The starting design is an antibody Fv directed at a putative pterin-4-alpha-carbinolamine dehydratase from a Candidatus Woesearchaeota archaeon, and its modelled position on that target is uncertain. All structures and outcomes here are computed, not measured in an assay.

The target sequence is: MMEHLSIKEIHDRLAELEGWEMHGSEIVKDFEFEDSKKAIEFANKVAEEAERQHHHPSINIRYNKVMITLTTHDANGLTYMDFKLARVIEQLV

The starting design is: VH: QVQLVQSGAEVKKPGASVKVSCKASGYDFTKHEINWMRQAPGQGLEWMGWIAKGFDYTTYADKFQGRVTFTLDTSISTAYMELSRLRSDDTAVYYCARLFATAFYEYFDYWGQGTLVTVSS VL: DVVMTQSPLSLPVTLGQPASISCRSSQSLLASKGYTALHWYLQKPGQSPQLLIYLASKRASGVPDRFSGSGSGTDFTLKISRVEAEDVGVYYCMQTFGVSYTFGQGTKLEIK

This is the structural model for those sequences.
């Protein structure tokens, strides 16, 4: 089993992020854009960075909104990689 | 207080492999990435990739994909970079560096002293 | 990848005179939270690189105030108000926007 973060580590890292919520063993954030074209551009940038990290979020696109969900299935929880990608995603907005 | 101490210089023949170590002290090793860079003689710095906590968390720059492997031994706070199928143009000083990161930004705050790897026949 | 372009690549300076180094990125390094993912490193002769300026304008601990950084989009400048002998070395800008980190080519500062 891959190593997951402790509750303290998760809380410390979430405290640095804005708008990310813990839902069970996942972290989730909704992003809203000017129009659907901008939302798709963002989703594509996220997918490109995910390929580089070899770690892939769930990306849900609803018109001008994109919901990003991060978890590590092999760890049954949150890992360093989930927060690394969350940080990169915040840079792409 | 934070220190990164790298292994000594290496001389290798083309086709061989080299493994460089980077021992960290003065901080919680498991909370920071180790990034690897190299610098060929008279050239600029080139980013090779990073590793964090365990073998499952690595990223390699495209140029080195398939030839480089990063590993950690957290019990001795040491990171390793192994480069295989060496060529003469792999002659360089190899550096490890610690990543300082927050939720929103990051940069290298401490570097190892460098390890010269010379590849010659 | 984000391409970082420095100029000049060679900078001979008379002791006590100011110096200025330019760095340009192929895309904006300004993140949504107002942070600029651009950093400057100094590699003194025979040494490893050391952090000089982070987030475009913030001096690292122990860095003299004669060093200053500016810029927030694609154009960045490192200034030394009065060059001292210990400032000799190669200056690199580096970006940390996204997952691929890149360095400029380096600017070699020498005393004339």
């Amino acid at each position: 089993m891959m190593e997951h973060l402790s509750i303290k580590e998760i809380h410390d890292r979430l405290a640095e992020l804005e708008g990310w919520e813990m839902h069970g063993s996942e972290i989730v954030k909704d992003f809203e854009f000017e129009d659907s074209k901008k939302a798709i551009e963002f989703a594509n940038k996220v997918a490109e960075e995910a390929e580089r990290q070899h770690h892939h979020p769930s990306i849900n696109i609803r018109y001008n909104k994109v919901m990003i969900t991060l978890t590590t299935h092999d760890a049954n929880g949150l890992t360093y990689m989930d927060f690394k990608l969350a940080r990169v995603i915040e840079q792409l907005v | 207080q934070v220190q990164l101490v790298q292994s000594g210089a290496e001389v290798k023949k083309p086709g061989a492999s080299v493994k460089v170590s980077c021992k960290a002290s003065g901080y919680d090793f498991t909370k920071h990435e180790i990034n690897w860079m190299r610098q060929a003689p008279g050239q600029g710095l080139e980013w090779m990739g990073w590793i964090a906590k365990g073998f499952d968390y690595t990223t390699y720059a495209d140029k080195f994909q398939g030839r480089v492997t990063f590993t950690l031994d957290t019990s001795i706070s040491t990171a390793y970079m192994e480069l295989s199928r060496l060529r003469s143009d792999d002659t360089a000083v190899y550096y490890c560096a610690r990543l300082f990161a927050t939720a929103f930004y990051e940069y290298f705050d401490y570097w190892g002293q460098g390890t010269l790897v010379t590849v010659s026949s | 990848d984000v391409v970082m372009t420095q100029s000049p690549l060679s900078l001979p300076v008379t002791l006590g005179q100011p110096a200025s180094i330019s760095c340009r990125s192929s895309q904006s390094l300004l993140a949504s939270k107002g942070y600029t993912a651009l950093h400057w490193y100094l590699q003194k002769p025979g040494q490893s690189p050391q952090l000089l300026i982070y987030l475009a304008s913030k001096r690292a601990s122990g860095v003299p105030d004669r060093f200053s950084g500016s810029g927030s989009g694609t154009d960045f400048t490192l200034k030394i108000s009065r060059v001292e002998a210990e400032d000799v070395g190669v200056y690199y800008c580096m970006q940390t926007f996204g997952v691929s980190y890149t360095f400029g080519q380096g600017t070699k500062l020498e005393i004339k």

Binder residues carry the prefix H: for the heavy chain or L: for the light chain, and target residues have no prefix. Numbering runs sequentially along each chain, without an antibody numbering scheme. Each variant is made from the running best, initially the starting design.

## H:A101D

What would you predict H:A101D does to target engagement? Engagement is predicted to weaken. The mutation replaces a methyl side chain in CDR-H3 with a carboxylate, which can be costly to bury. Neither design has a reliable placement, however, so contacts cannot confirm that explanation. H:Ala101 stays.

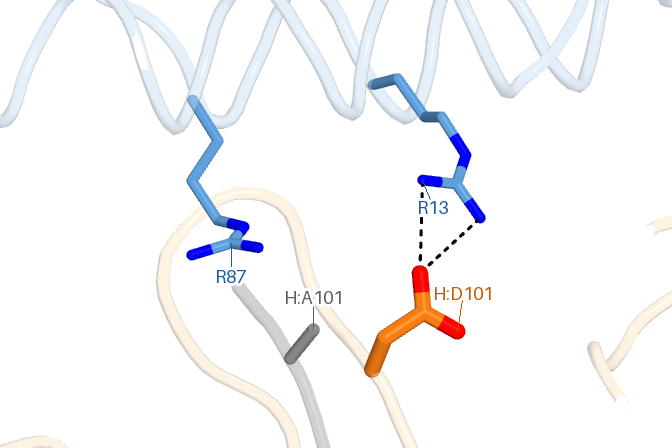
H:A101D with target Arg13 and Arg87; in the close-ups, the old side chain is gray, the new one orange and target residues blue. Dashes in these pictures mark polar contacts in a single prediction; the text counts only contacts that most of the models share.

## H and L loops: L:S32L

Is it true that L:S32L impairs recognition of the target? Yes, modelled recognition suffers. A small polar side chain in CDR-L1 becomes larger and hydrophobic. With the docking uncertain before and after, no contact accounts for the loss, and the mutation is dropped.

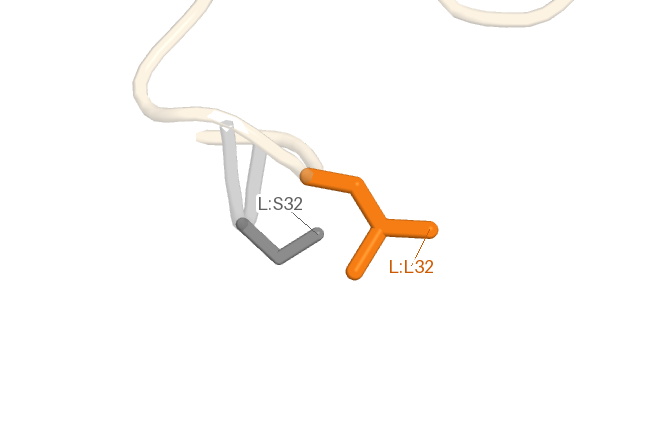
L:S32L, with the old binder laid onto the new pose and no target residue near enough to draw.

## L:K33N

Would you agree that the L:K33N variant binds better than the running best? The prediction is that it binds worse. Asparagine shortens this CDR-L1 side chain and removes its positive charge. Either change might matter, but neither design sits firmly enough to show a partner. L:Lys33 stays.

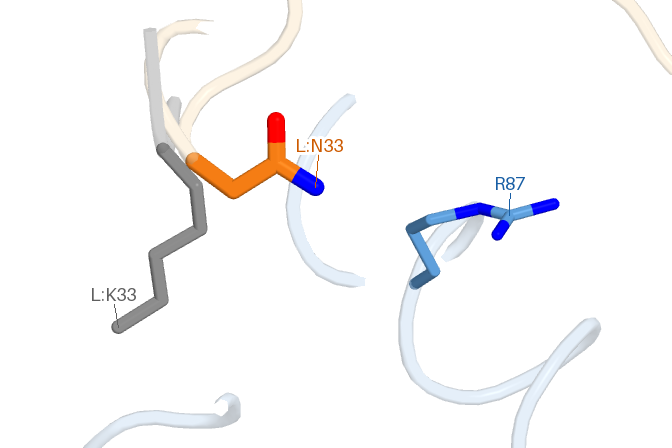
L:K33N with target Arg87, the old binder laid onto the new pose.

## L:K33E

If we introduce L:K33E, does binding go down? Yes, computed binding drops, and the placement remains unresolved. Removing the charge and reversing it both do harm, which suggests that a positive side chain is useful here. The lysine is again retained.

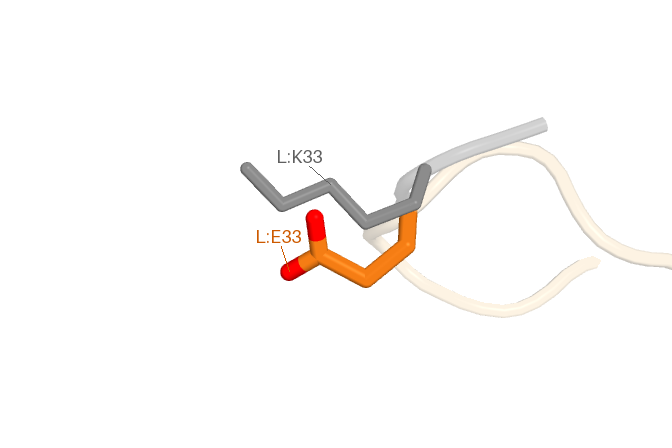
L:K33E, with the old binder overlaid on the new pose and no target residue within drawing range.

## H:E106Q

What consequence does H:E106Q have for binding? Predicted binding is about unchanged. The mutation turns a CDR-H3 carboxylate into a neutral amide of similar size. H:Gln106 hydrogen-bonds to target Arg87, whereas H:Glu106 has no assignable partner in the poorly placed starting design. A visible hydrogen bond thus need not mean a better design, and glutamate stays.

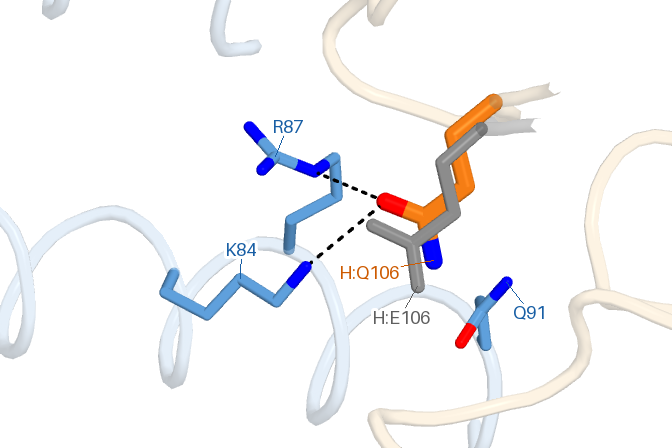
H:E106Q with target Lys84, Arg87 and Gln91.

## L:V99P

If the L:V99P variant were made, would it lose grip on the target? Yes, its grip is expected to loosen. Proline restricts the CDR-L3 backbone and removes an amide hydrogen, although without a dependable pose neither effect can be tied to a contact. L:Val99 remains.

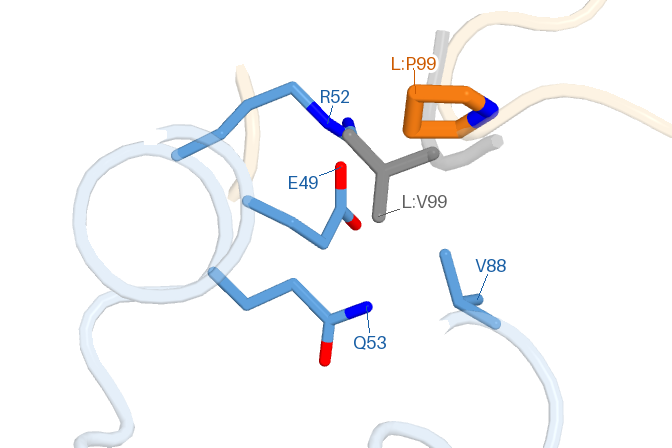
L:V99P with target Glu49, Arg52, Gln53 and Val88.

## H:W50R

How should target engagement respond to H:W50R? It is predicted to weaken. A broad aromatic face in CDR-H2 gives way to a flexible, positively charged side chain. Lost packing surface is a plausible cause, though both designs dock too uncertainly to show it. The tryptophan stays.

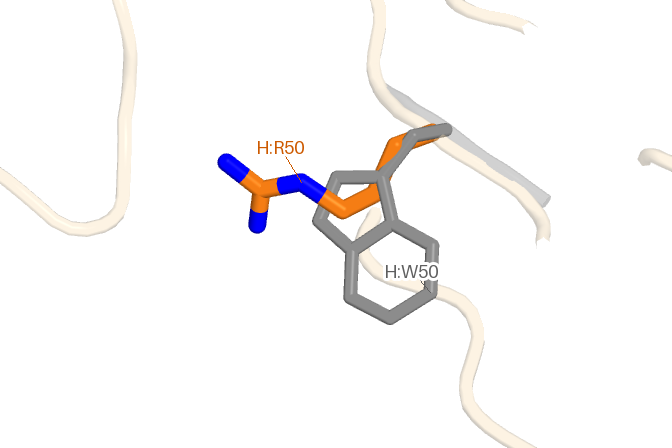
H:W50R, with the old binder laid onto the new pose and no target residue close enough to show.

## H:E33Y

Is it fair to say that H:E33Y impairs recognition? It is, according to the prediction. This CDR-H1 position loses a negative charge and gains a bulky ring. There is no trustworthy interface yet to separate charge from size, and H:Glu33 is kept.

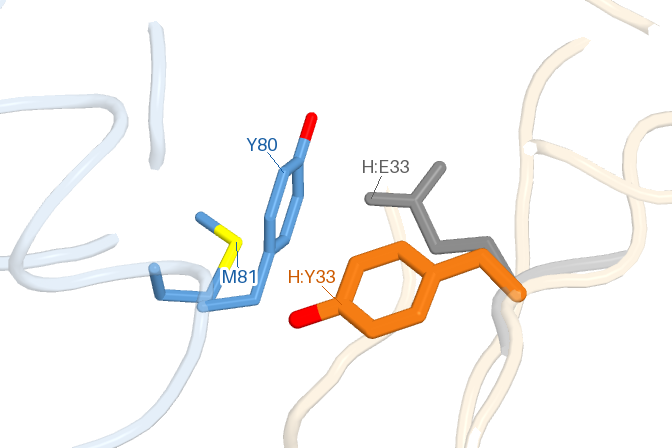
H:E33Y with target Tyr80 and Met81, the old binder overlaid on the new pose.

## H:T58F

Is the H:T58F variant a better binder than the running best? No, it is modelled as a worse one. A small, polar, branched residue in CDR-H2 becomes a large aromatic one. The binding arrangement stays ambiguous, leaving the loss unexplained, and the starting design is still the running best.

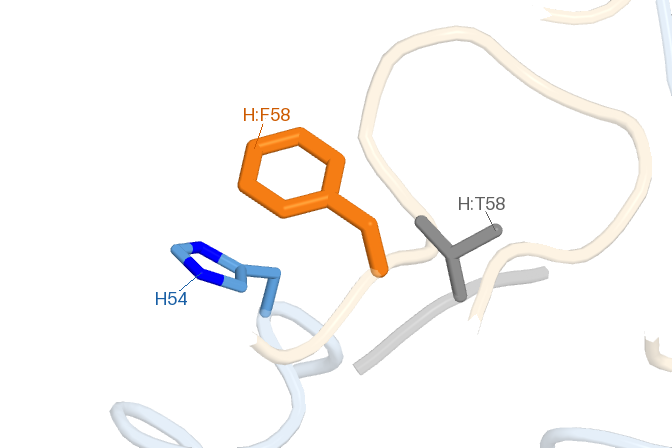
H:T58F with target His54.

## H:A52F

So if we introduce H:A52F, does binding go down? No, predicted binding goes up. With alanine at this CDR-H2 position the binder has no settled placement, while with phenylalanine it has one, and the new ring rests against target Tyr80. The larger side chain probably supplies packing that a methyl group cannot, helping to anchor the loop. This variant becomes the running best.

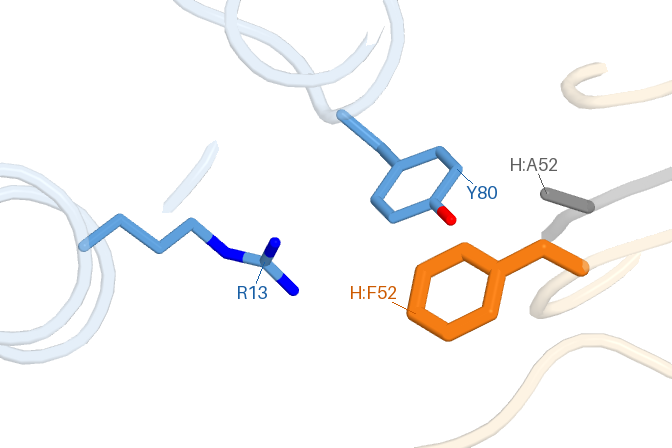
H:A52F with target Arg13 and Tyr80.

## H:W50L

What does H:W50L mean for binding to the target? Computed binding becomes far weaker. In the running best, H:Trp50 lies against Tyr80, Met81 and Lys84 on a target helix, and with leucine the defined pose is lost. Leucine is hydrophobic too, so hydrophobicity alone seems insufficient. Together with the earlier arginine result, this points to a need for the broad, flat indole ring, which is retained.

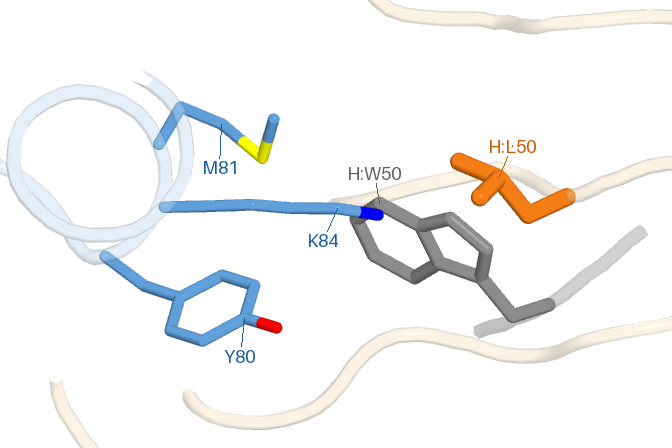
H:W50L with target Tyr80, Met81 and Lys84.

## L:S32G

Would the L:S32G variant lose grip on the target? No, its modelled grip tightens. L:Ser32 hydrogen-bonds to the backbone of target Glu90 and touches Val93. L:Gly32 instead makes a backbone-to-backbone hydrogen bond with Gln91. Having no side chain may let CDR-L1 bend or approach the helix more comfortably, an idea consistent with the earlier setback from bulky leucine. L:S32G joins H:A52F in the running best.

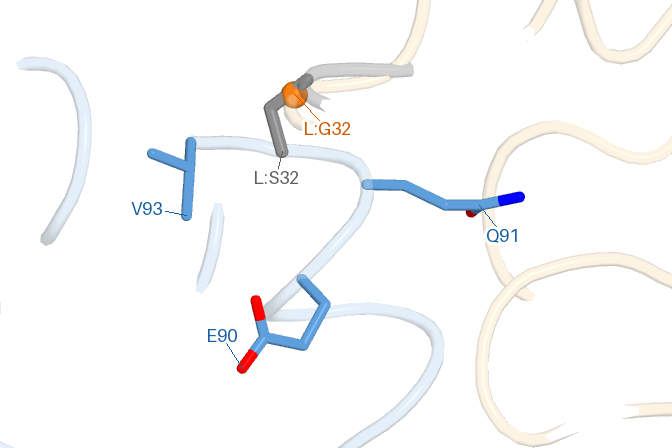
L:S32G with target Glu90, Gln91 and Val93.

## L:V99P in the new background

What would you expect L:V99P to do to engagement now? Predicted engagement is far weaker. In the running best, L:Val99 hydrogen-bonds through its backbone to target Glu49 and nestles against Arg52, Gln53 and Val88. The proline variant cannot be placed reliably. Proline lacks the backbone NH that would donate to Glu49, which is a likely cause, though its ring may also distort the loop. Valine wins in both backgrounds and stays.

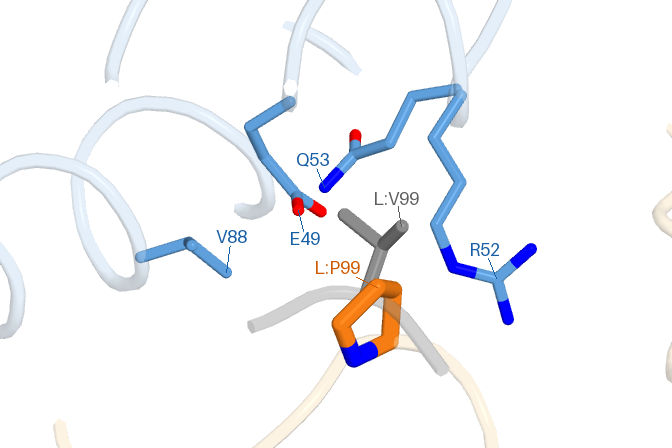
L:V99P with target Glu49, Arg52, Gln53 and Val88.

## H:Y57V

Is it true that H:Y57V would impair recognition? Yes, recognition is predicted to suffer badly. H:Tyr57 in CDR-H2 contacts target Met2, Thr79, Tyr80 and Met81 and hydrogen-bonds to the backbone of Glu3, bridging the N-terminal loop and the start of a helix. With valine, the docking becomes uncertain. A short side chain without a hydroxyl presumably cannot span those two regions, and the tyrosine is kept.

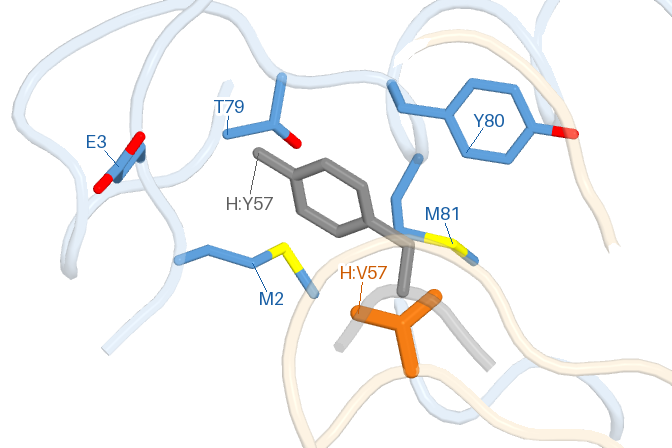
H:Y57V with target Met2, Glu3, Thr79, Tyr80 and Met81.

## L:G98K

Would you back the L:G98K variant to outbind the running best? It is computed to bind far worse. The backbone of L:Gly98 in CDR-L3 hydrogen-bonds to target Arg87 and Gln91, while the lysine variant finds no clear position. A long side chain may crowd this close approach, and its positive charge may be unwelcome near Arg87. Glycine remains.

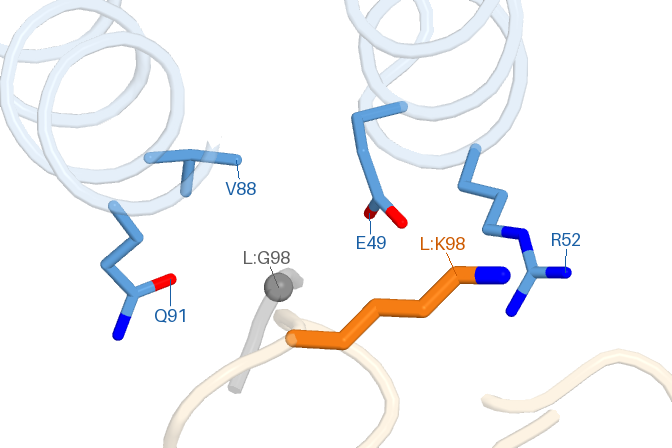
L:G98K with target Glu49, Arg52, Val88 and Gln91, the variant laid onto the earlier design's pose.

## H:F104Y

If we make H:F104Y, does binding fall? No, it is predicted to rise. H:Phe104 in CDR-H3 sits against target Glu16, Leu17 and Glu90. Tyrosine keeps the packing with Leu17 and Glu90, gives up that with Glu16, and adds a hydrogen bond to the backbone of Glu18. Its hydroxyl appears to suit a target loop whose backbone is available for bonding.

Elsewhere, L:Gly32 gains a backbone-to-backbone hydrogen bond with Glu90, and L:Lys33 comes into contact with Glu18, so some of the benefit may come from a better fit across both chains. The mutation is carried forward.

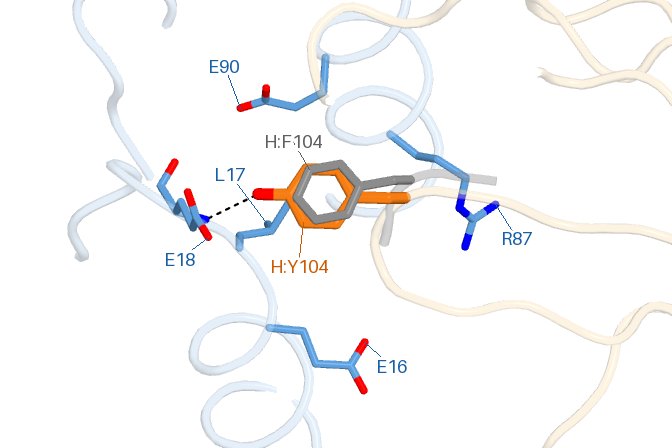
H:F104Y with target Glu16, Leu17, Glu18, Arg87 and Glu90.

## H:F55G

What consequence does H:F55G have for binding? Essentially none is predicted. H:Phe55 in CDR-H2 leans on target Glu3 and His4, whereas glycine keeps no consistent contact. That packing near the target's N-terminus may contribute little, or glycine's flexibility may offset its loss. With no gain, the running best keeps phenylalanine.

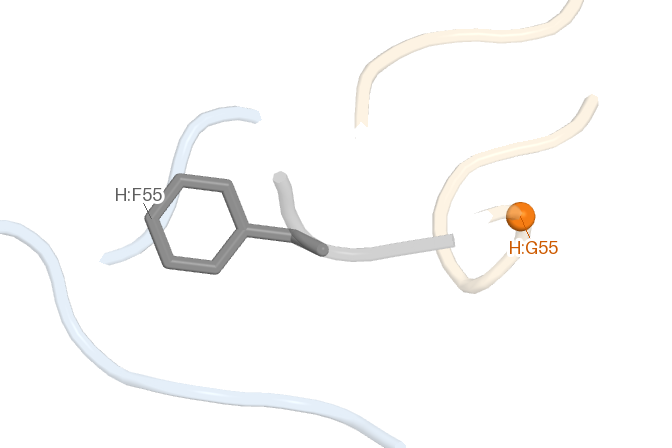
H:F55G, with the old binder laid onto the new pose and no target residue near enough to draw.

## The final design and what the target wants

The best design overall carries H:A52F/H:F104Y/L:S32G. It is predicted to bind far better than the starting design, although confidence in its modelled interface is only moderate.

Its sequence is: VH: QVQLVQSGAEVKKPGASVKVSCKASGYDFTKHEINWMRQAPGQGLEWMGWIFKGFDYTTYADKFQGRVTFTLDTSISTAYMELSRLRSDDTAVYYCARLFATAYYEYFDYWGQGTLVTVSS VL: DVVMTQSPLSLPVTLGQPASISCRSSQSLLAGKGYTALHWYLQKPGQSPQLLIYLASKRASGVPDRFSGSGSGTDFTLKISRVEAEDVGVYYCMQTFGVSYTFGQGTKLEIK

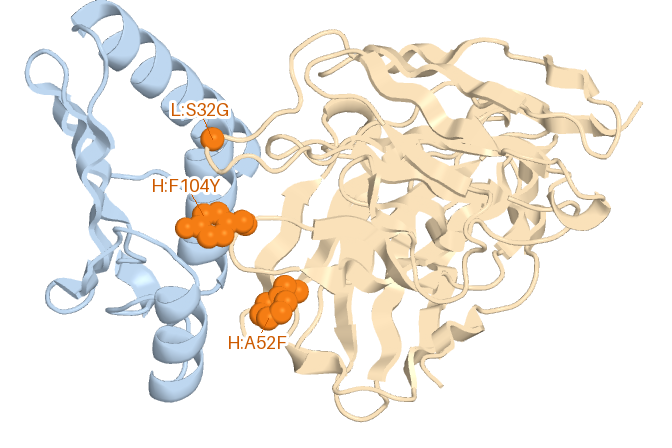
The whole final complex, with the target pale blue, the binder pale orange and the side chains that differ from the start as orange spheres.

The predictions favor a cluster of large aromatic side chains around target Tyr80 and Met81, supplied by H:Trp50, H:Phe52 and H:Tyr57. Smaller aliphatic residues fare worse at all three positions. Location matters, because the ring of H:Phe55 appears dispensable, and new rings in place of H:Glu33 or H:Thr58 set the starting design back. At H:Tyr104, the preference is for a ring with a hydroxyl that can reach the backbone of Glu18.

They also favor keeping complementary charges. In the final model, H:Glu33 forms a salt bridge with target Lys84 and L:Lys33 forms one with Glu18, which may explain why replacing either hurts, even though L:Lys33 also lies near the like-charged Lys29. H:Glu106 pairs with Lys84 and Arg87, but neutral glutamine does about as well in the starting background.

Along the target helix from Arg87 to Gln91, the predictions favor light-chain loops that bond through their backbones, with L:Gly32 and L:Gly98 allowing a close approach. Beside them, L:Val99 provides compact packing and a backbone NH for Glu49. The changes to avoid in these loops are bulky side chains at either glycine, loss of the positive charge at L:Lys33, and proline in place of L:Val99.